Design review of a nanobody against a soybean ENTH domain-containing protein

The target was an 86-residue sequence from an ENTH domain-containing protein of Glycine subgenus Soja, the soybean group, and may represent only part of the full protein.

Target sequence: MASKMEFKIVKAMSHNDDPTNDKYIREILNLMSHSRGYIHACVTAVSKQLGKTRDWIVALKALMFVHRLMNEGPPLFQEEILYATR

Starting nanobody: QVQLVETGGGLVQAGGSLRLSCAASGSTSSILAMGWFRQAPGKEREFVATINSDDGSTYYADSVKGRFTISRDNGKNMVYLQMHSLKPEDTAIYYCAALPRNGRATLAGLGYWGQGTQVTVSS

Here is the predicted structure of the unmutated complex.
């Protein structure tokens, strides 16, 4: 569900150096492996966070996060990202 | 478009110092922050340090605090990473990165990256 994905994205991108951030990333990857709907939700949630944030640390963590998802995530994530940046 | 070129990598003995430079060219006004990442063989790319292009505030990974200093020139087109008290675990390819102000470019994972410069710390 979209709100479940958004919660995990917000937590993964938080300003603090919470050691549980990697756990949220793994949970996000697991959700995306189950359906294309979660992939769409992830891209939407990250875009929303980047559009809202004035905290450059959050923006920096988002860059690291997207890079990791491009490397470890499902192939459809790459397609969704390219579509979303048009 | 922004182009990033790293220089200053090399071989250094443990306890030594090294200074990395990153030159940015192109549409540099579109950059919110610049920083350094590193990747050791077989490991994920990890954050090292960043500096905000507007106010110069800095942020460091815990593993480098007190040993590394990020700085920039007045023109905001050069960013430096001064590394002191180097350890063998600092061995990695160091990448300069620029974080765009445009969230769509960040979303695409297209933050601007240099080609990397090798830092090797021998014991």
């Amino acid at each position: 569900m979209a709100s479940k994905m958004e919660f995990k994205i917000v937590k993964a991108m938080s300003h603090n150096d919470d050691p549980t951030n990697d756990k949220y990333i793994r949970e996000i990857l697991n959700l995306m492996s189950h359906s294309r709907g979660y992939i769409h939700a992830c891209v939407t949630a990250v875009s929303k966070q980047l559009g809202k944030t004035r905290d450059w640390i959050v923006a920096l963590k988002a860059l690291m996060f997207v890079h990791r998802l491009m490397n470890e995530g499902p192939p459809l994530f790459q397609e969704e990202i390219l579509y979303a940046t048009r | 478009q922004v182009q990033l070129v790293e220089t200053g990598g090399g071989l250094v003995q443990a306890g030594g110092s090294l200074r990395l430079s990153c030159a940015a060219s192109g549409s540099t006004s579109s950059i919110l922050a610049m920083g350094w990442f590193r990747q050791a063989p077989g490991k994920e790319r990890e954050f090292v340090a960043t500096i905000n292009s507007d106010d110069g505030s800095t942020y460091y990974a815990d593993s480098v605090k007190g040993r590394f200093t990020i700085s920039r020139d007045n023109g905001k087109n050069m960013v430096y990473l001064q590394m002191h008290s180097l350890k063998p675990e600092d061995t990695a390819i160091y990448y300069c990165a620029a974080l765009p102000r445009n969230g769509r470019a960040t979303l695409a994972g297209l933050g601007y990256w240099g080609q990397g410069t090798q830092v090797t710390v021998s014991s």

The site was mostly helical, centred on the target's stretch from Val46 to Glu72, with Ile81 and Thr85 further along the chain and loop residues at His15, Asp17 and Thr53. Both chains are numbered sequentially, so the binder's positions follow no antibody numbering scheme.

Every structure and every judgement of binding here came from computation, and none from measurement. Each variant was made from the best design up to that point, called the current lead, and compared with it. The first lead was the 123-residue starting nanobody, which could not be placed reliably on the target.

Variant 1. Against the current lead, S57G with T58I was predicted to leave binding about unchanged. These CDR2 replacements removed two hydroxyl groups, adding backbone freedom at one position and hydrophobic bulk at the next. Neither design had a dependable pose, so there were no contacts to compare. The lead stayed as it was.

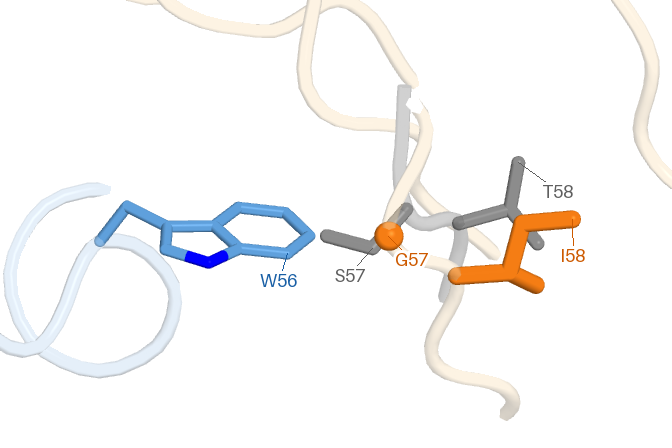
The binder's S57G and T58I are shown with target Trp56, with old side chains in gray, new ones in orange and target residues in blue. These views use one predicted model apiece and draw its polar contacts as dashes; the discussion ignores those that don't recur across predictions.

Variant 2. With L99E and R104G in CDR3, predicted engagement of the target waned. The pair traded a hydrophobic side chain for an acid and removed a positive charge. The binder's placement remained uncertain, so contacts could not explain the loss or apportion it. Both replacements were dropped.

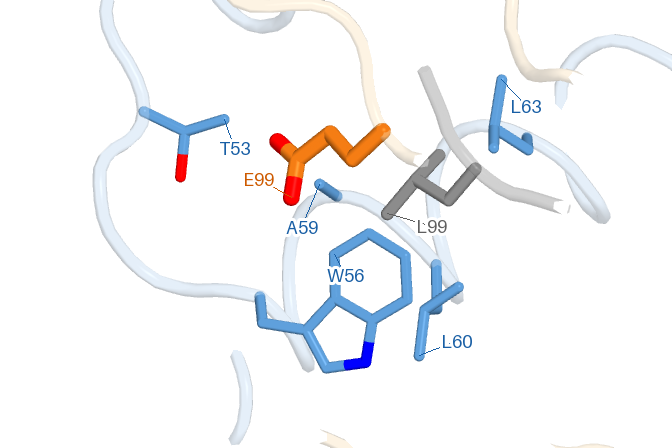
Binder replacement L99E is shown with target Thr53, Trp56, Ala59, Leu60 and Leu63.

Variant 3. For T50R, the computed verdict was a loss. A compact CDR2 threonine became a long, charged arginine, which needs more room and is costly to bury. Either property could have mattered, but no reliable pose was available to show it. The binder kept Thr50.

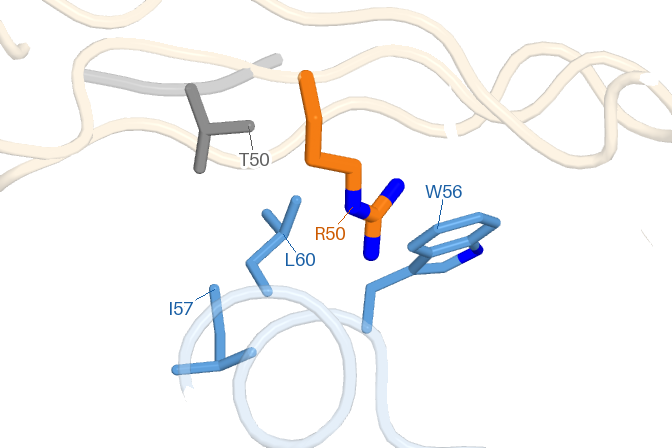
Binder replacement T50R is shown with target Trp56, Ile57 and Leu60.

Variant 4. With T58L and L107M, the binder was expected to bind about as tightly as before. Leucine made the CDR2 position more hydrophobic, while methionine offered a more flexible nonpolar side chain in CDR3. The binder still found no settled position, and the starting design remained the lead.

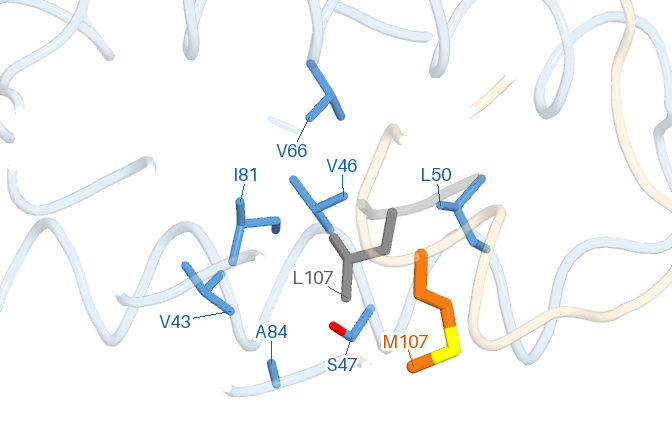
Binder replacement L107M is shown with target residues including Val46, Leu50, Val66 and Ile81.

Variant 5. Against the current lead, G103Y with R104G was predicted to make a far better binder. A credible pose appeared, in which the new CDR3 Tyr103 lay against target Thr53 and Ala59 and formed a hydrogen bond to the Thr53 backbone. The binder's Gly104 only grazed target Leu50 and Gly51. An aromatic ring in place of glycine plausibly gave the loop an anchor, though losing the arginine may also have helped. This variant became the lead.

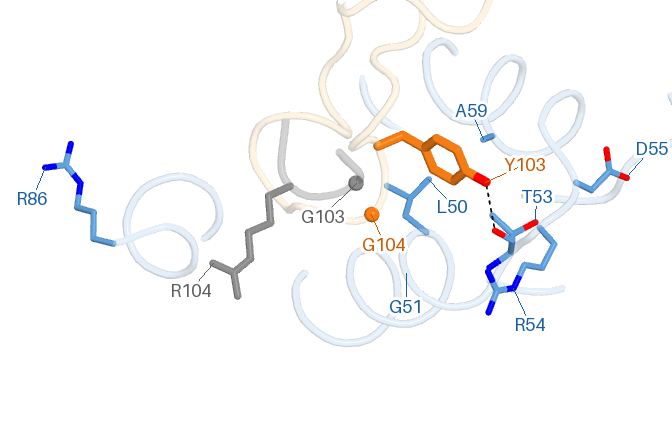
Binder replacements G103Y and R104G are shown with target residues including Leu50, Gly51, Thr53 and Ala59.

Variant 6. With Y103L, predicted engagement fell sharply. The binder's tyrosine had provided both packing and a hydrogen bond at target Thr53, and with leucine the pose was no longer trustworthy. This single replacement suggested that hydrophobicity alone was insufficient, and that the ring's shape, its hydroxyl or both mattered. Tyr103 stayed.

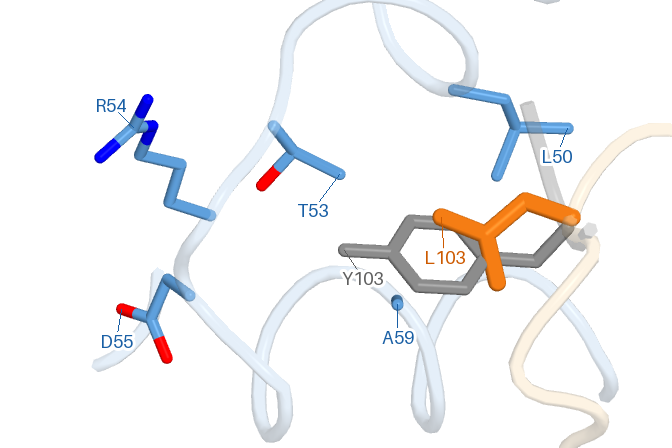
Binder replacement Y103L is shown with target Leu50, Thr53, Arg54, Asp55 and Ala59.

Variant 7. Y103N with L107I was computed to be a loss. The binder's Asn103, polar but much shorter than tyrosine, made no lasting contact with the target. Its Ile107 reached target Leu50 and Ile81 as well as Thr85, which the leucine had already touched. Binder Glu44 also came near target Asp22, pairing like charges. The extra packing probably failed to offset the missing tyrosine, and neither replacement was kept.

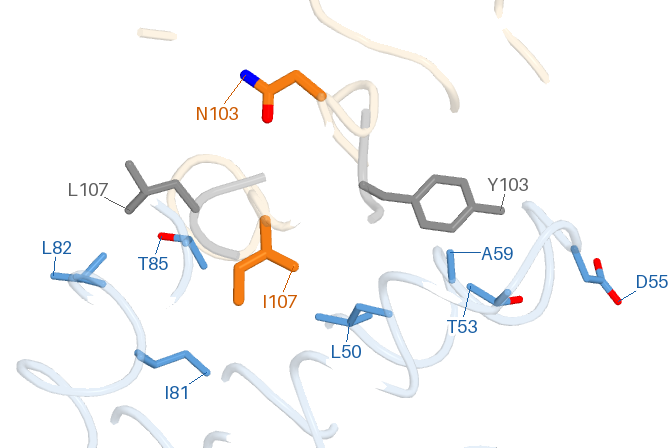
Binder replacements Y103N and L107I are shown with target residues including Leu50, Thr53, Ala59, Ile81 and Thr85.

Variant 8. With Y103L and T106V, the binder was expected to bind less tightly. Its Leu103 still met target Ala59 but made neither of the tyrosine's interactions with Thr53. Binder Thr106 had only brushed target Thr85, whereas Val106 nestled against target Leu50, Ala62 and Leu63. Elsewhere, binder Phe37 left target Lys61 and binder Leu110 left target Met70. The decline was milder than with Y103L alone, hinting that valine compensated in part. The lead was unchanged.

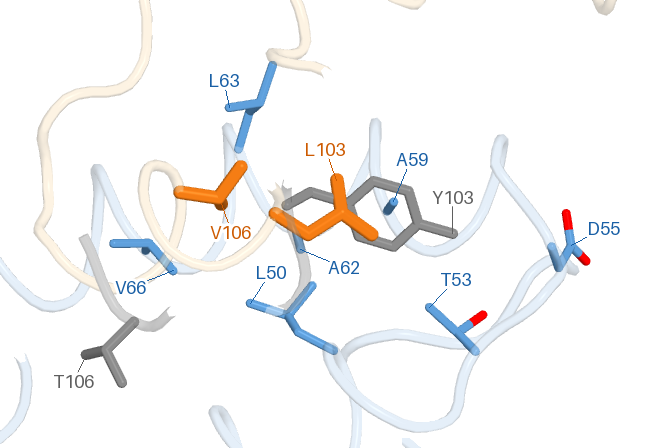
Binder replacements Y103L and T106V are shown with target residues including Leu50, Thr53, Ala59, Ala62 and Leu63.

Variant 9. Against the current lead, T50S with G104K was predicted to give a poorer binder. The binder's Thr50 had rested on target Trp56 and Leu60, while serine, lacking the methyl group, reached only Trp56. Binder Phe47 also lost target Leu60, and the new Lys104 lay against target Gly51. Thinner coverage of Leu60 was a reasonable explanation, but the lysine's share was unknown. The pair was discarded.

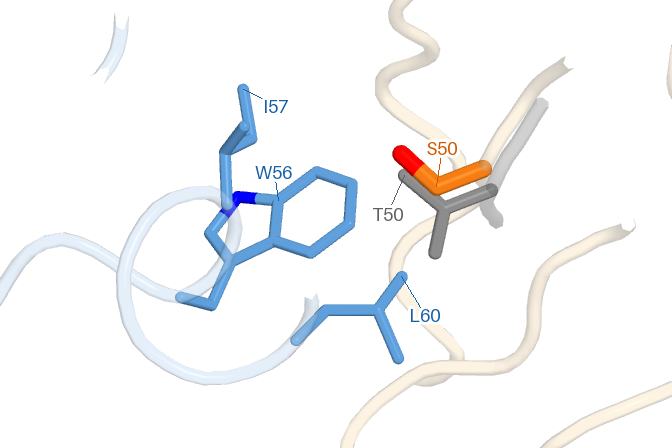
Binder replacement T50S is shown with target Trp56, Ile57 and Leu60.

Variant 10. With T106V alone, predicted engagement intensified. Valine has nearly threonine's shape, with a methyl in place of the hydroxyl, and it exchanged a glancing contact with target Thr85 for packing among target Leu50, Ala62 and Leu63. That nonpolar patch probably suited a side chain with no hydroxyl to bury. Binder Leu99 gained target Trp56 and lost Leu63, and binder Leu107 gained target Val46. The binder's Phe37 and Arg45 lost target Lys61 and Met64, respectively. This variant became the lead, and its Tyr103 lay on target Leu50, Thr53 and Ala59 without the earlier hydrogen bond.

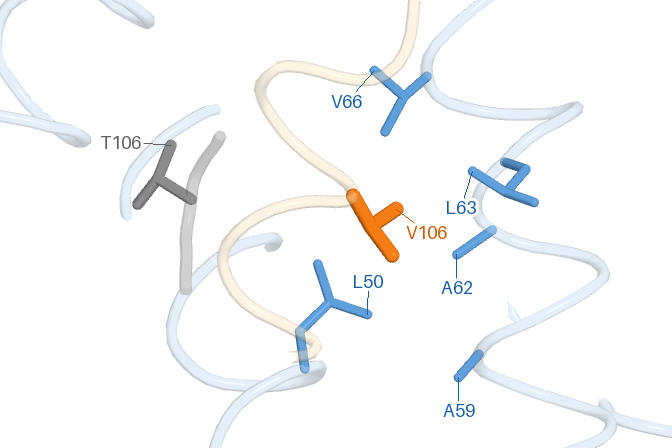
Binder replacement T106V is shown with target Leu50, Ala59, Ala62, Leu63 and Val66, with the old binder laid onto the new pose.

Variant 11. For Y103V with L110R, the computed verdict was a large loss. The binder no longer had a reliable pose. Valine was much smaller than the ring that had spanned target Leu50, Thr53 and Ala59, and arginine put a charge where leucine had met target Met70. Either could have been responsible, and both were rejected.

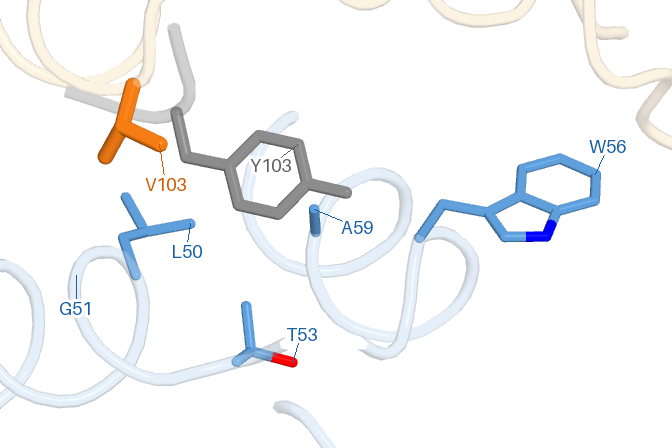
Binder replacement Y103V is shown with target Leu50, Gly51, Thr53, Trp56 and Ala59.

Variant 12. With Y59S and L107N, the binder was expected to bind about as tightly as the lead. Its Ser59 kept target Ile57 but gave up the tyrosine's packing and hydrogen bond with target His15. Binder Leu107 had touched target Val46, Ser47, Leu50, Ile81 and Thr85, of which asparagine retained only Thr85. Binder Tyr103 and Val106 both lost target Leu50, and Val106 also lost Ala62. In return, Tyr103 recovered its hydrogen bond to the target's Thr53 backbone, and binder Arg45 and Leu99 regained target Met64 and Leu63. These shifts may have balanced out, although the contacts did not fully explain the tolerance. The lead was retained.

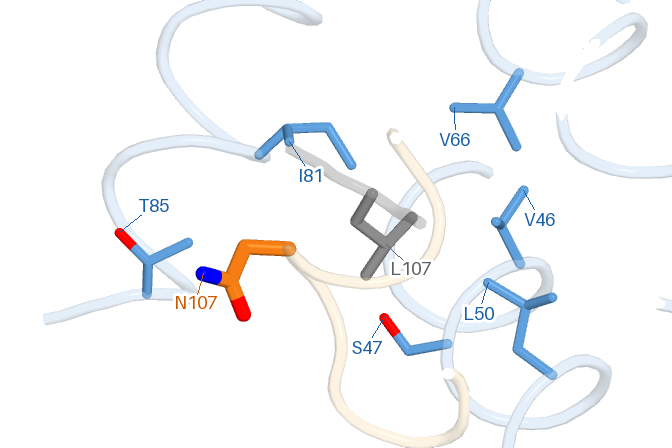
Binder replacement L107N is shown with target Val46, Ser47, Leu50, Val66, Ile81 and Thr85.

Variant 13. Against the current lead, G104R with V106A was predicted to make a far poorer binder. Where glycine had made no consistent contact, binder Arg104 lay on target Leu50 and Gly51 and hydrogen-bonded to the backbone of target Gly51 and Thr53. Binder Ala106, however, only skimmed target Leu63. Binder Tyr103 lost target Leu50 and binder Trp113 lost target Met64, while binder Leu99 and Leu110 picked up target Leu63 and Val66. The new hydrogen bonds apparently could not make up for the vacated nonpolar patch. Neither replacement was carried forward.

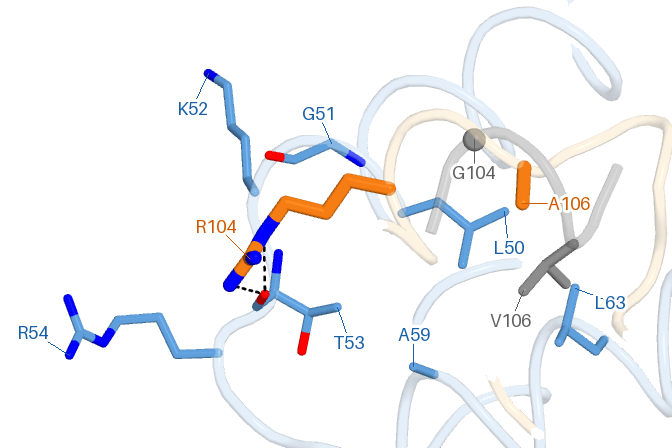
Binder replacements G104R and V106A are shown with target residues including Leu50, Gly51, Thr53 and Leu63.

Variant 14. With Y103L and G104R, predicted engagement weakened greatly. Binder Leu103 kept target Ala59 but not Leu50 or Thr53, and binder Leu99 lost target Trp56. The binder's Arg104 this time only grazed target Ala84 and Thr85, suggesting that it had no fixed partner. The result was consistent with the earlier cost of removing tyrosine, and the lead stood.

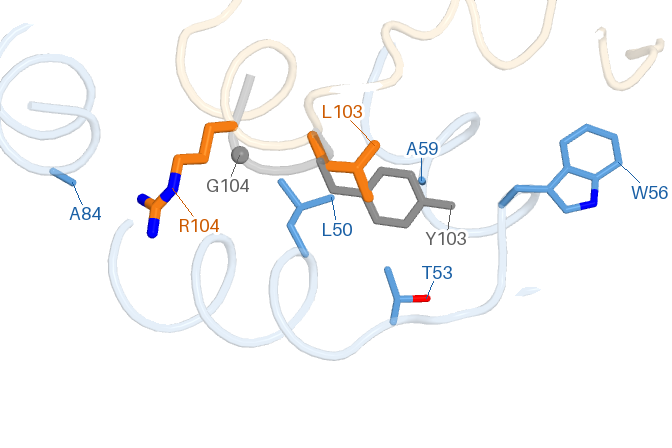
Binder replacements Y103L and G104R are shown with target Leu50, Thr53, Trp56, Ala59 and Ala84.

Variant 15. G104L with L107I was computed to be a large loss. Binder Leu104 made only light contact with target Ser47, Leu50, Gly51 and Thr85. Binder Ile107 kept the leucine's partners except target Thr85, and binder Leu99 came away from target Trp56. Poorly seated bulk or isoleucine's branching near the backbone may have disturbed CDR3, but these modest contact changes did not account for so large a drop. Both were discarded.

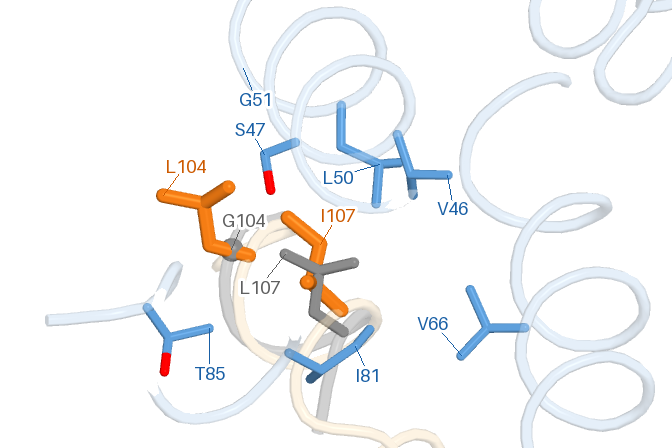
Binder replacements G104L and L107I are shown with target residues including Val46, Ser47, Leu50, Gly51, Ile81 and Thr85.

Variant 16. With L99G and Y103L, the binder was expected to bind far less tightly. Its Leu99 had covered target Trp56, Ala59 and Leu60, whereas glycine merely brushed target Ala59, Leu60 and Leu63. Binder Leu103 touched the same residues as the tyrosine had. Binder Leu32 and Ser57 met target Trp56, and binder Val106 traded target Ala62 for Val66. Removing the side chain at 99 probably left a gap and loosened the loop, but Y103L had been costly by itself, so the blame could not be assigned. The lead did not change.

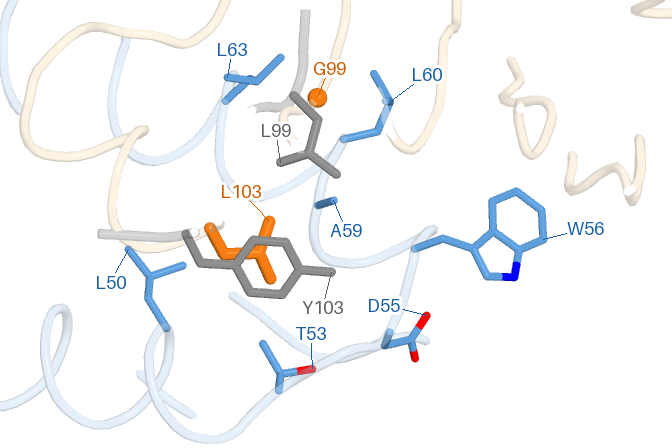
Binder replacements L99G and Y103L are shown with target residues including Leu50, Thr53, Trp56, Ala59 and Leu60.

Variant 17. Against the current lead, Y59D with A98I was predicted to leave a much poorer binder. No dependable pose remained. The binder's Tyr59 had engaged target His15 and Ile57, and its Ala98 had lightly touched target Leu63. Since serine had been tolerated at 59 in another pair, the acid's charge or crowding by isoleucine at the base of CDR3 seemed likelier causes than loss of the ring. Both replacements were dropped.

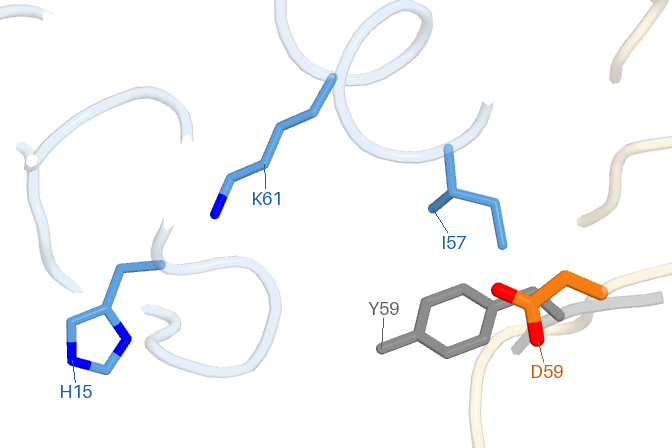
Binder replacement Y59D is shown with target His15, Ile57 and Lys61.

Variant 18. With V106A alone, predicted engagement fell steeply. Trimming the binder's valine removed the methyl groups available to target Leu50, Ala62 and Leu63, and the pose became unreliable. Taken with the threonine comparison, this suggested that the position needed bulk as well as nonpolar character. It also showed that V106A could have sufficed for the loss in variant 13. Val106 stayed.

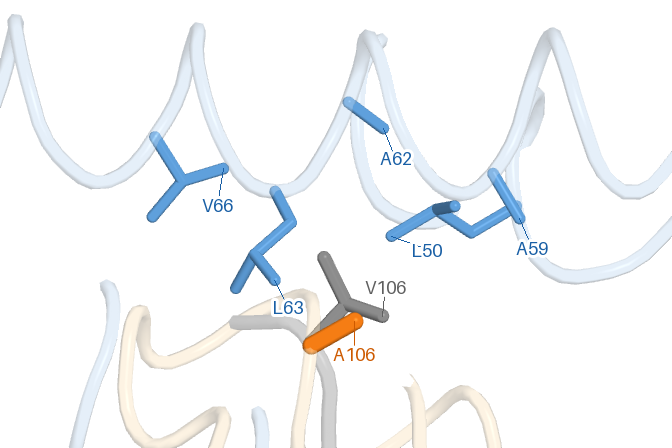
Binder replacement V106A is shown with target Leu50, Ala59, Ala62, Leu63 and Val66.

Variant 19. For M34Y with G104Q, the computed verdict was a gain. Neither of the original residues had held a steady contact. Binder Gln104 hydrogen-bonded to both the side chain and the backbone of target Ser47, an arrangement suited to a neutral amide that can donate and accept. Tyr34, in the binder's CDR1, just reached target Leu60, and binder Tyr103 added packing on target Trp56. The glutamine offered the more visible explanation, but neither replacement was tried alone. Both were carried forward.

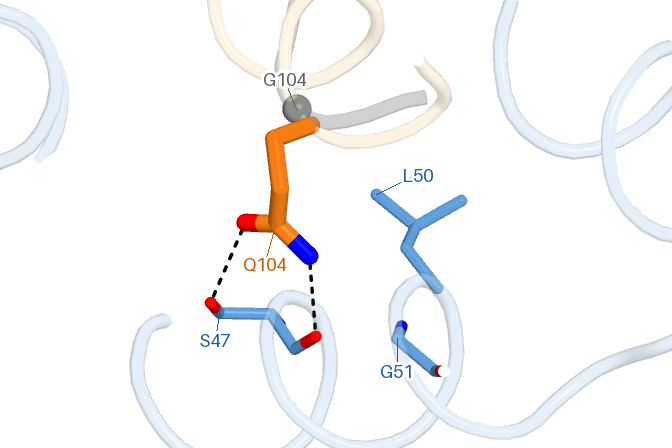
Binder replacement G104Q is shown with target Ser47, Leu50 and Gly51.

Variant 19 was the best design overall. It differed from the start by M34Y, G103Y, R104Q and T106V, had a confidently modelled interface and was predicted to bind far better.

Final nanobody: QVQLVETGGGLVQAGGSLRLSCAASGSTSSILAYGWFRQAPGKEREFVATINSDDGSTYYADSVKGRFTISRDNGKNMVYLQMHSLKPEDTAIYYCAALPRNYQAVLAGLGYWGQGTQVTVSS

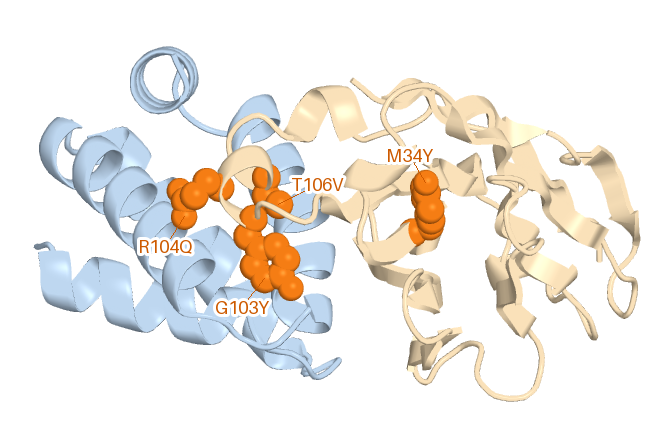
The whole final complex is shown with the target in pale blue, the binder in pale orange and the side chains that differ from the start as orange spheres.

The predictions favored a binder whose CDR3 covered the target's largely nonpolar surface from Leu50 to Leu63. The clearest preferences, each supported by single replacements, were at binder positions 103 and 106. Tyrosine at 103 spread over target Leu50, Thr53, Trp56 and Ala59, and every variant with leucine, asparagine or valine there fared worse. Valine at 106 fitted target Leu50, Ala62 and Leu63 and outperformed both polar threonine and small alanine.

Around that core, the favored design placed binder Leu99 and Thr50 on target Trp56 and Leu60, and binder Leu110 on target Met70. The binder's framework added aromatic packing from Phe37, Phe47 and Trp113 along target Leu60 to His67, plus a salt bridge from its Glu44 to target Arg68, though none of these was varied. At the edge, binder position 104 did well with glutamine facing target Ser47, alongside the binder's Tyr34. Binder Tyr59 and Leu107 looked less essential than their contacts implied.

The predictions argued against shrinking binder positions 103 or 106 and against arginine at 50. More tentatively, because the evidence came from paired replacements, they disfavored charge at binder positions 59, 99 and 110, smaller side chains at 50 and 99, isoleucine at 98 or 107, and leucine or a basic residue at 104.